Target, a barstar family protein from Erysipelothrix sp.: MSKFVYVLNGKVMKSKKQTHIYLKERFDFPDYYGHNLDALFDMLTGYNDSTKLNIVLIYTDDLIINQPEYGEQLIITLMEASLANDKIQLKISPQKSKSII

Starting nanobody, numbered sequentially along the chain: DVQLVESGGGLVHPGGSLRLSCAASGRSLRTFMVGWFRQAPGKDREFVAAIEPVRDKTYYADSVQGRFTISRDNDKNSVYLQMNSLKPEDTAVYYCAARYSLDKATSAEEYDYWGRGTQVTVSS

The two are predicted to dock like this:
Amino acid sequence: MSKFVYVLNGKVMKSKKQTHIYLKERFDFPDYYGHNLDALFDMLTGYNDSTKLNIVLIYTDDLIINQPEYGEQLIITLMEASLANDKIQLKISPQKSKSII
Amino acid sequence: DVQLVESGGGLVHPGGSLRLSCAASGRSLRTFMVGWFRQAPGKDREFVAAIEPVRDKTYYADSVQGRFTISRDNDKNSVYLQMNSLKPEDTAVYYCAARYSLDKATSAEEYDYWGRGTQVTVSS
Repeated sequence: MSKFVYVLNGKVMKSKKQTHIYLKERFDFPDYYGHNLDALFDMLTGYNDSTKLNIVLIYTDDLIINQPEYGEQLIITLMEASLANDKIQLKISPQKSKSII
Repeated sequence: DVQLVESGGGLVHPGGSLRLSCAASGRSLRTFMVGWFRQAPGKDREFVAAIEPVRDKTYYADSVQGRFTISRDNDKNSVYLQMNSLKPEDTAVYYCAARYSLDKATSAEEYDYWGRGTQVTVSS
């Protein structure tokens, strides 16, 4: 029983540009990735592997401090993607996550 | 970071109605699951109702189902609890709470941010 967990660190995402560079690397998105929230949504909702993709966003308060508007938009995009694709599981923590299981 | 302030509590006769408000400042409530809990003297906080972010799906404790309605107004950065057909056993301090989650959360330990509470008293 394998389980993939992708930890996204809110402290690293300090601008729109840095956010998408970071996300592209963390998810290993292809070079055609558009570096915007619509592109992120498309990549996540298009994910169709037998193994679920478990996304854990930590230091979410730091993300919002860094990017008050874009950070909110990113969180909403992740939530929408998770609701649209049952292969995407999302957990969000204000600070460091206590549990990854 | 996010400050939650409850209002709308008071004294009401059995069968009456009250509308509680939870206003947030510092942060938008758009990304939060928001819940209402209540605590009667000598008892633990108990779940009353919650509303999800994004799709606004609602959840209710069995004891209030059909009598209470939770709603969200993102433009006013507020969540409301409409309480109808109030009973003496609804007497409690009512608390607004928030967490980042899409998952149903009915335990107080699951919530990260809390208001100070508003008193509701139902008495004949």

All structures and changes in binding described here are predicted, not measured.

## Trial 1

Does R27→W/R30→S reduce the binder's affinity for the target?

Result: No, it raises the predicted affinity, and this becomes the parent sequence. In CDR1, W27 gives up arginine's salt bridge to the target's D61 but lies against both D61 and I64. S30 turns a packing contact with the target's E72 into a hydrogen bond. The broad tryptophan ring may suit the nonpolar isoleucine, though either mutation could account for the gain.

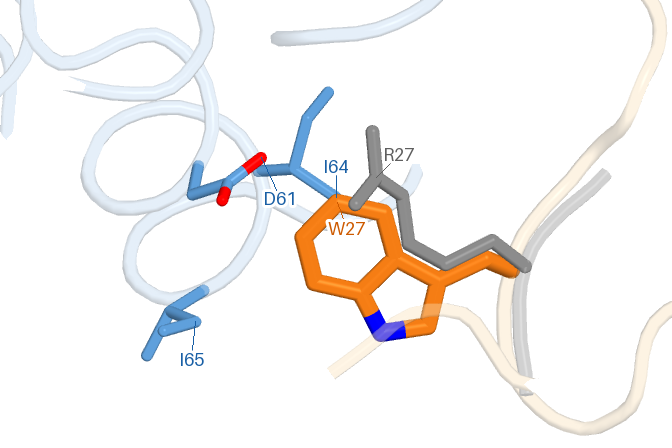
R27→W beside the target's D61, I64 and I65, with the old side chain gray, the new one orange and target residues blue. Throughout, dashed lines are the polar contacts of just the one model drawn; the text goes by what most predictions agree on, which may be fewer bonds.

## Trial 2

Does S28→N/S30→G raise, lower or preserve binding?

Result: It lowers predicted binding sharply. N28 still hydrogen bonds to the target's E72, now through backbone, while G30 loses its bond to E72 and only grazes the target's I76. Glycine may also make CDR1 more flexible and costlier to hold in place.

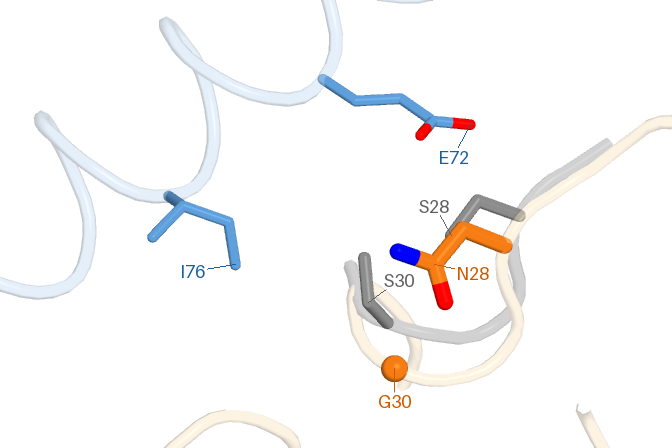
S28→N/S30→G near the target's E72 and I76.

## Trial 3

Suppose P53→R/R55→L were present. Would the nanobody become a poorer binder?

Result: Yes, a far poorer one is predicted. In the parent sequence, these CDR2 residues rest on the target's M79 and L83, respectively. The mutant cannot be placed reliably on the target, so there are no new contacts to explain the loss.

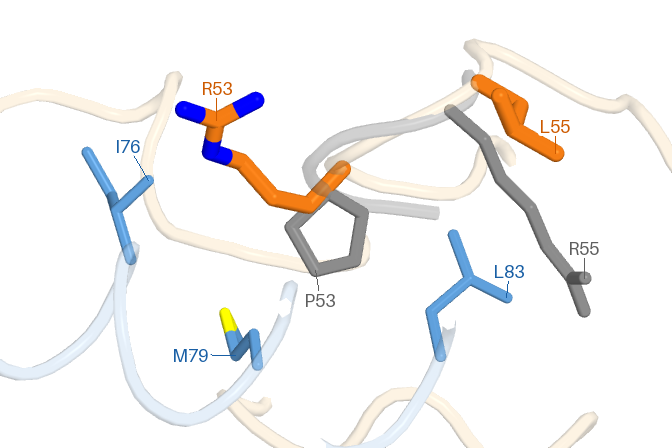
P53→R/R55→L with the target's I76, M79 and L83.

## Trial 4

Is Y100→W/S101→R enhancing, neutral or detrimental for affinity?

Result: Neutral in the prediction, so the parent sequence stays. In CDR3, W100 keeps tyrosine's contacts with the target's T60, I92 and P94 and adds I64 and I75, but loses a hydrogen bond to D61. The extra packing may offset that loss. Position 101 only brushes the target's M79 either way.

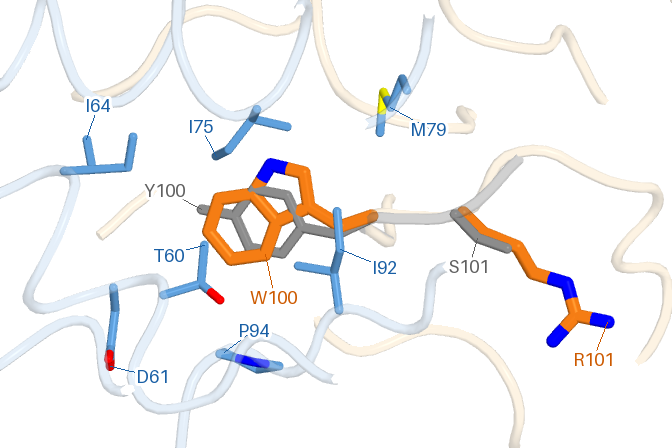
Y100→W/S101→R among the target's T60, D61, I64, I75, M79, I92 and P94.

## Trial 5

Were the binder to carry W27→R/V54→I, how would it fare against the parent sequence?

Result: It is predicted to fare worse. R27 recovers its salt bridge to the target's D61, and I54 in CDR2 touches the target's M79 and L83 just as valine does. The salt bridge may be worth less than tryptophan's broad surface, or the larger isoleucine may fit less well.

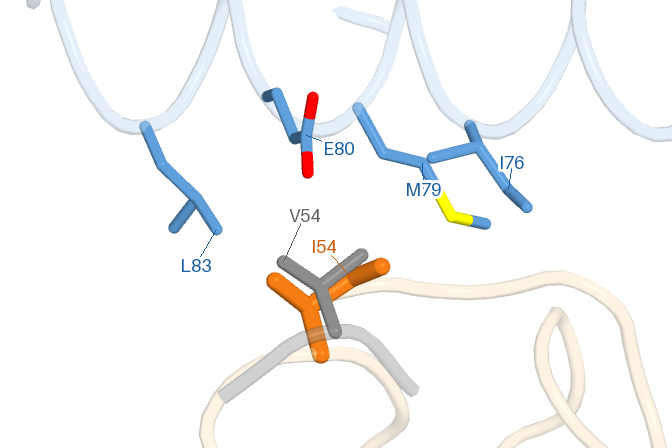
V54→I beside the target's I76, M79, E80 and L83.

## Trial 6

Could S30→R/R99→L cost the binder some of its grip?

Result: No, the modelled grip tightens, and both mutations enter the parent sequence. R30 replaces serine's hydrogen bond to the target's E72 with a salt bridge and also lies against the target's I76. Arginine's charged tip and long stem seem suited to these neighbours. Position 99 in CDR3 makes no lasting target contact before or after, so any contribution from it is probably indirect.

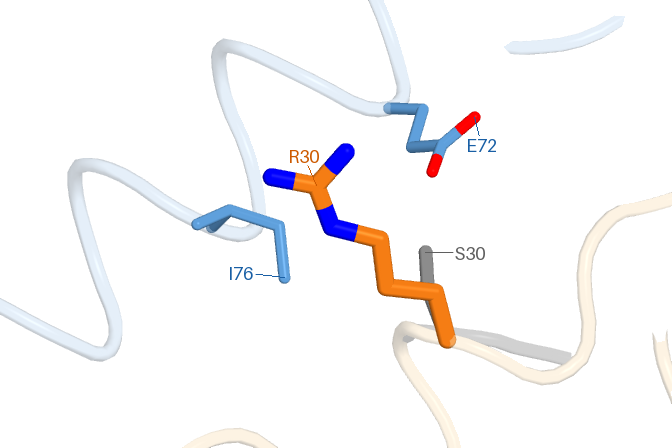
S30→R next to the target's E72 and I76.

## Trial 7

Does T31→V reduce the binder's affinity?

Result: No, it raises the computed affinity, and V31 is carried forward. This CDR1 position touches the target's E72, I75 and I76 with either residue. Valine keeps threonine's shape but has a methyl in place of the hydroxyl, which probably suits the two isoleucines better. Elsewhere, the binder's Y100 gains a hydrogen bond to the target's D61.

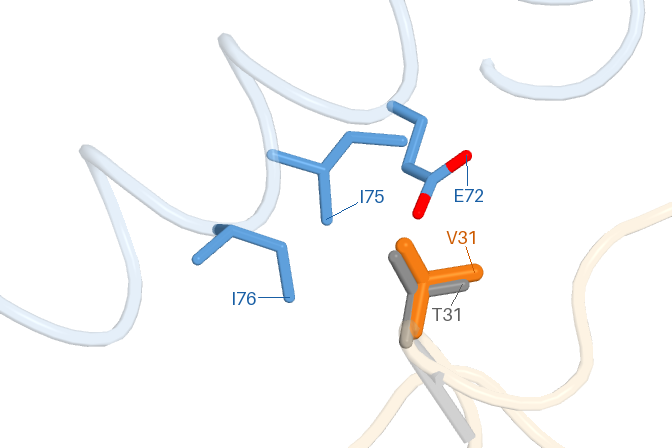
T31→V against the target's E72, I75 and I76.

## Trial 8

Does V31→F raise, lower or preserve binding?

Result: It greatly lowers predicted binding. Of valine's three target partners, F31 keeps only I76. The binder's W27 also loses contact with the target's D61, and its Y100 loses the target's T60 and D61. The ring is probably too large for this spot and disturbs the surrounding interface.

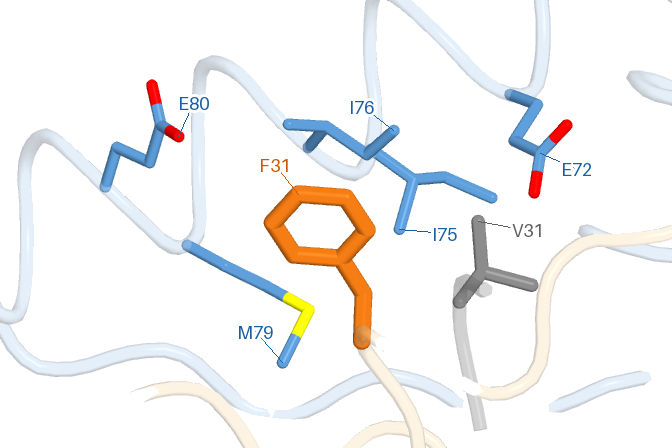
V31→F with the target's E72, I75, I76, M79 and E80.

## Trial 9

Suppose the binder had P53→A/Y113→I. Would it bind more poorly?

Result: Yes, much more poorly, according to the prediction. A53 still touches the target's M79, but I113 in CDR3 loses tyrosine's hydrogen bond to the target's D61 and finds no stable partner. The binder's Y100 loses its bond to that aspartate too. These losses are a plausible cause, though removing the rigid proline may also matter.

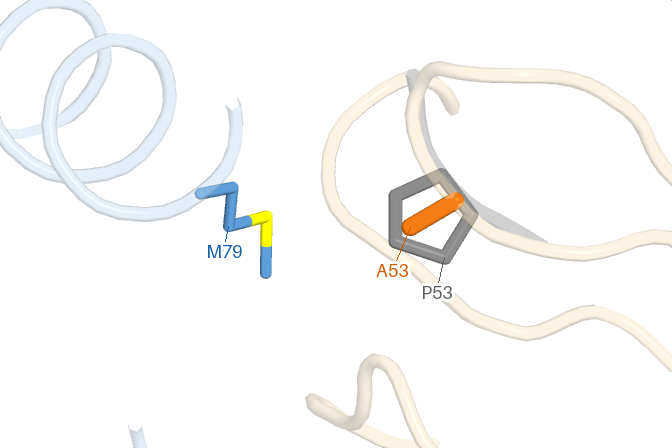
P53→A beside the target's M79.

## Trial 10

How would D112→I/Y113→W be classed: enhancing, neutral or detrimental?

Result: Detrimental to predicted affinity. In CDR3, I112 stays against the target's P94 but cannot form aspartate's salt bridge to the target's K98. W113 settles on that same proline instead of hydrogen bonding to the target's D61. Nonpolar contact apparently does not make up for the two polar links.

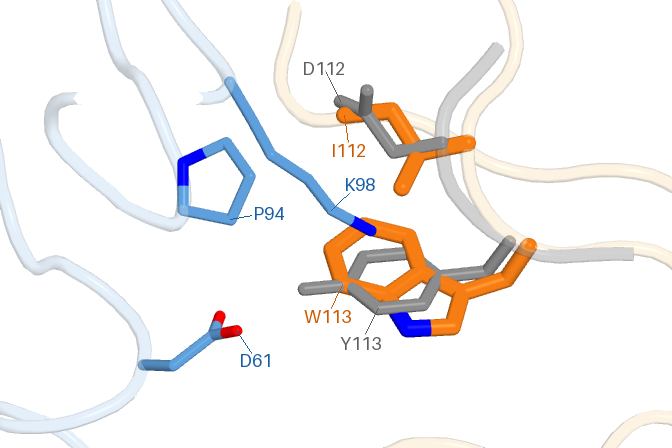
D112→I/Y113→W near the target's D61, P94 and K98.

## Trial 11

With L102→A/D112→M, how would the binder compare with the parent sequence?

Result: It is expected to bind less well. A102 in CDR3 still meets the target's M79 and L83, though alanine offers less nonpolar surface than leucine. M112 keeps contact with the target's P94 and forfeits the salt bridge to K98. Either change could explain the decline.

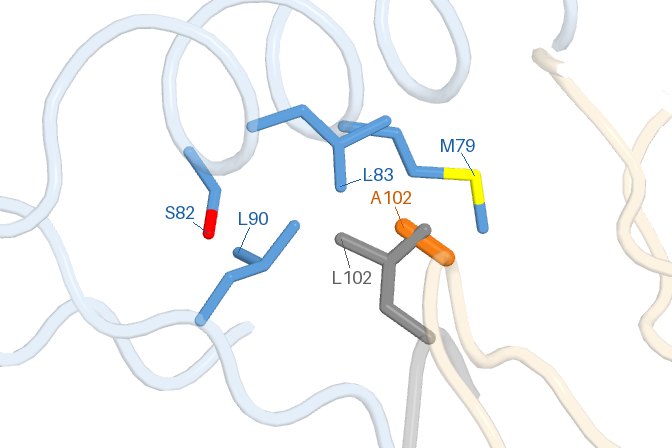
L102→A among the target's M79, S82, L83 and L90.

## Trial 12

Could R30→S/V31→S loosen the binder's hold on the target?

Result: Yes, the predicted hold loosens greatly. S30 has only a hydrogen bond to the target's E72, where arginine has a salt bridge and contact with I76. S31 keeps the target's I76 but loses E72 and I75. Two small polar side chains probably cover this partly nonpolar helix poorly.

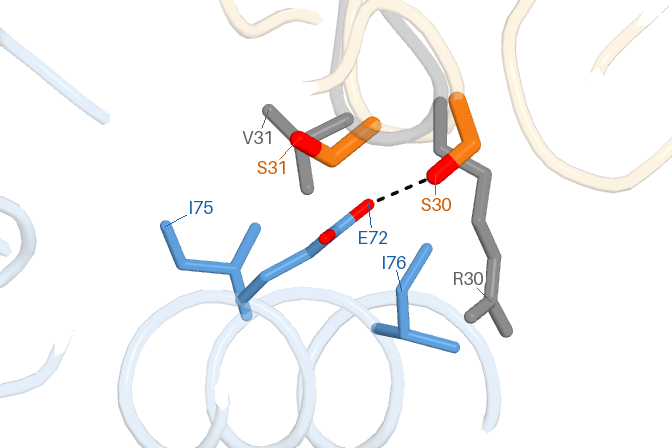
R30→S/V31→S beside the target's E72, I75 and I76.

## Trial 13

Does Y113→M reduce affinity for the target?

Result: Yes, it reduces predicted affinity steeply. Methionine loses tyrosine's hydrogen bond to the target's D61 and makes no consistent contact of its own. As a lone mutation, it shows the importance of the binder's Y113, whose ring probably holds the hydroxyl within reach of the aspartate.

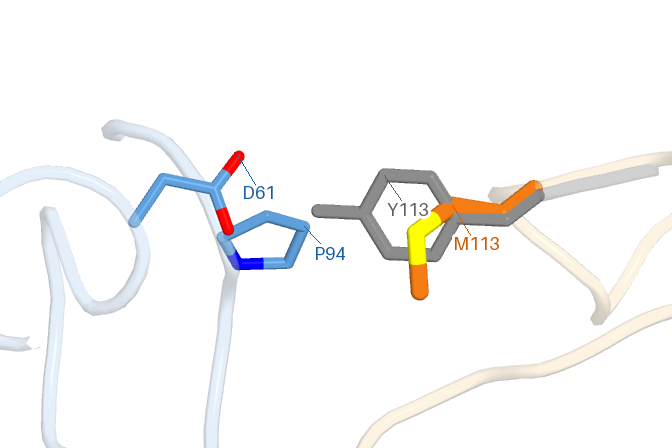
Y113→M near the target's D61 and P94.

## Trial 14

Is binding raised, lowered or preserved by Y100→F/Y113→W?

Result: Lowered by a wide margin in the prediction. Both CDR3 tyrosines lose their hydrogen bonds to the target's D61. F100 keeps the target's T60 and I92 but leaves P94, which the binder's W113 now touches. Aromatic rings alone seem unable to stand in for the two tyrosines.

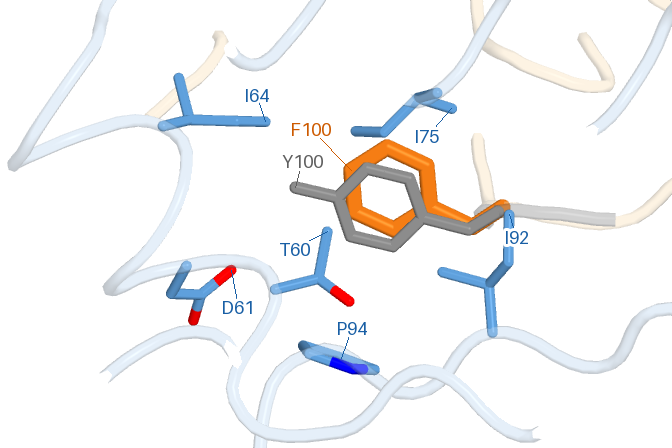
Y100→F among the target's T60, D61, I64, I75, I92 and P94.

## Trial 15

Suppose R30→L/S101→L were introduced. Would this be a poorer binder?

Result: Yes, a much poorer one as modelled. L30 touches the target's E72 and I76 but has no charge for the salt bridge. L101 loses serine's faint contact with the target's M79. The missing charge pair seems the likelier cause, although the two mutations are not tested apart.

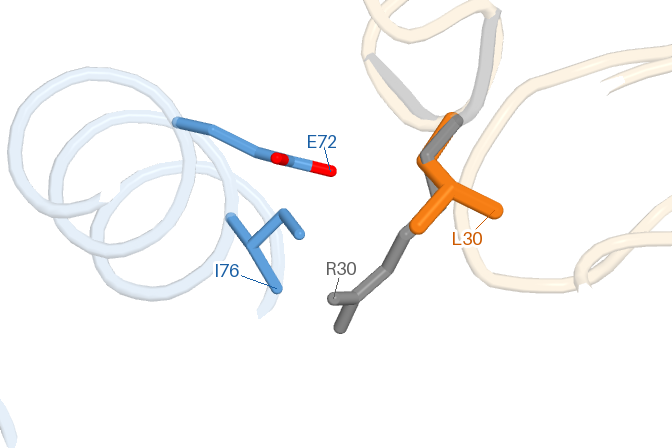
R30→L against the target's E72 and I76.

## Trial 16

Is the effect of S28→A/S101→R enhancing, neutral or detrimental?

Result: Detrimental to computed affinity. A28 still sits against the target's E72 but lacks serine's hydroxyl and loses the hydrogen bond. R101 does not keep the light touch on the target's M79. Since S101→R also appears in a neutral pair in trial 4, suspicion falls mainly on position 28.

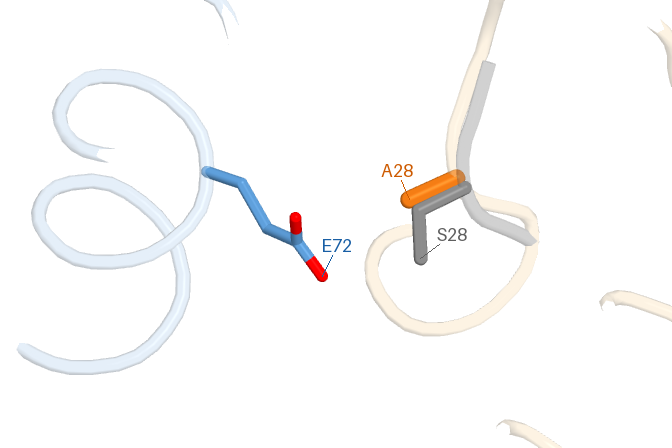
S28→A next to the target's E72.

## Trial 17

Were the binder to carry W27→R/V54→L, how would it fare?

Result: Worse than the parent sequence, by prediction. R27 again forms a salt bridge with the target's D61, while the binder's Y100 loses its hydrogen bond there. L54 keeps the target's M79 but trades L83 for the charged E80, probably a poorer partner for leucine. As in trial 5, the effects of losing tryptophan and enlarging position 54 cannot be separated.

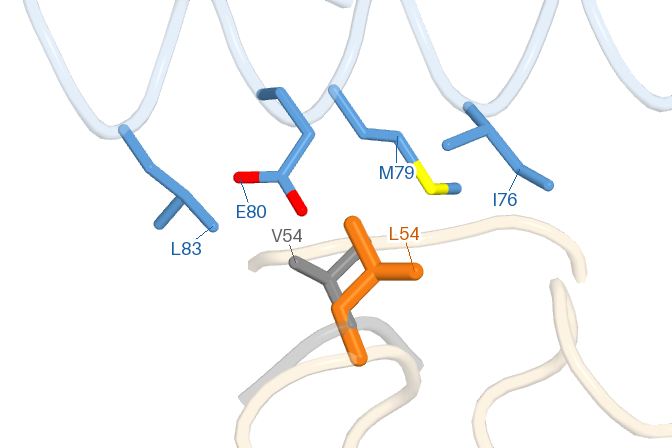
V54→L beside the target's I76, M79, E80 and L83.

## Trial 18

Could Y100→F cost the binder some of its grip?

Result: Yes, the predicted grip loosens. F100 retains the target's T60, I92 and P94 and adds I64, but cannot hydrogen bond to D61. Only a hydroxyl is removed, which suggests that this bond is worth more than the added packing.

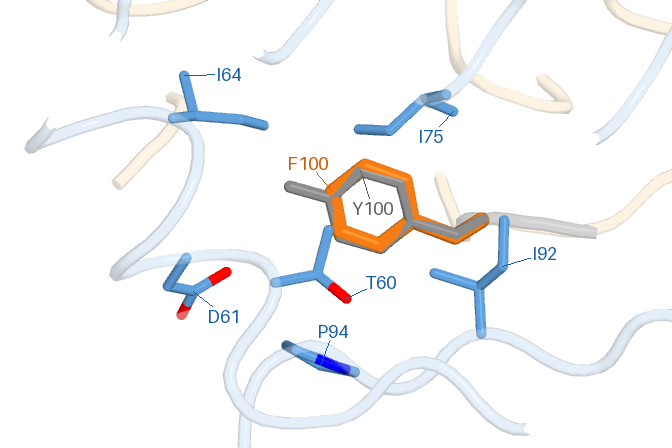
Y100→F with the target's T60, D61, I64, I75, I92 and P94.

## The best design

The best design comes from trial 7. It carries R27→W/T31→V/R99→L, with position 30 back at its original arginine, and is predicted to bind far better than the starting nanobody, with a confidently modelled interface.

Final sequence: DVQLVESGGGLVHPGGSLRLSCAASGWSLRVFMVGWFRQAPGKDREFVAAIEPVRDKTYYADSVQGRFTISRDNDKNSVYLQMNSLKPEDTAVYYCAALYSLDKATSAEEYDYWGRGTQVTVSS

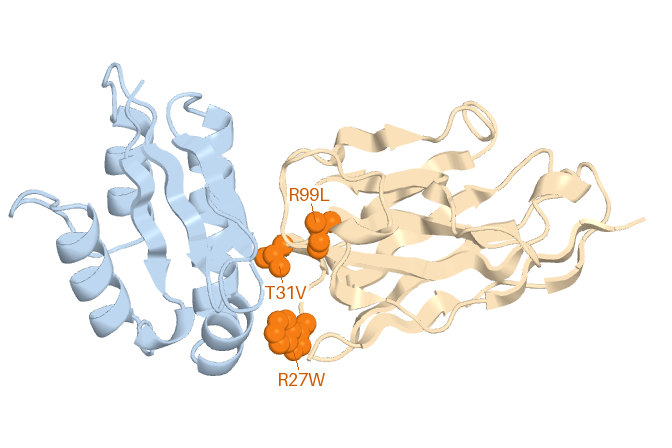
The whole final complex, with the target pale blue, the binder pale orange and the side chains that differ from the start as orange spheres.

## What does this target want from a binder?

In CDR1, the predictions favor serine at 28 and arginine at 30, which give the target's E72 a hydrogen bond and a salt bridge. Position 31 does best with a compact nonpolar valine against the target's I75 and I76. Tryptophan at 27, over the target's D61 and I64, and leucine at 99 in CDR3 both belong to improved designs, but neither is tested alone.

In CDR3, the predictions favor tyrosines at 100 and 113, both hydrogen bonding to the target's D61. Paired mutations also suggest keeping aspartate at 112 for the target's K98, and leaving the binder's P53, V54, R55 and L102 over the nonpolar patch formed by the target's M79 and L83.

The changes to avoid are a bulky ring at 31, small polar residues at both 30 and 31, and the removal of side chains that bond with the target's E72 or K98. Replacing the two CDR3 tyrosines brings no predicted gain, even when it adds packing.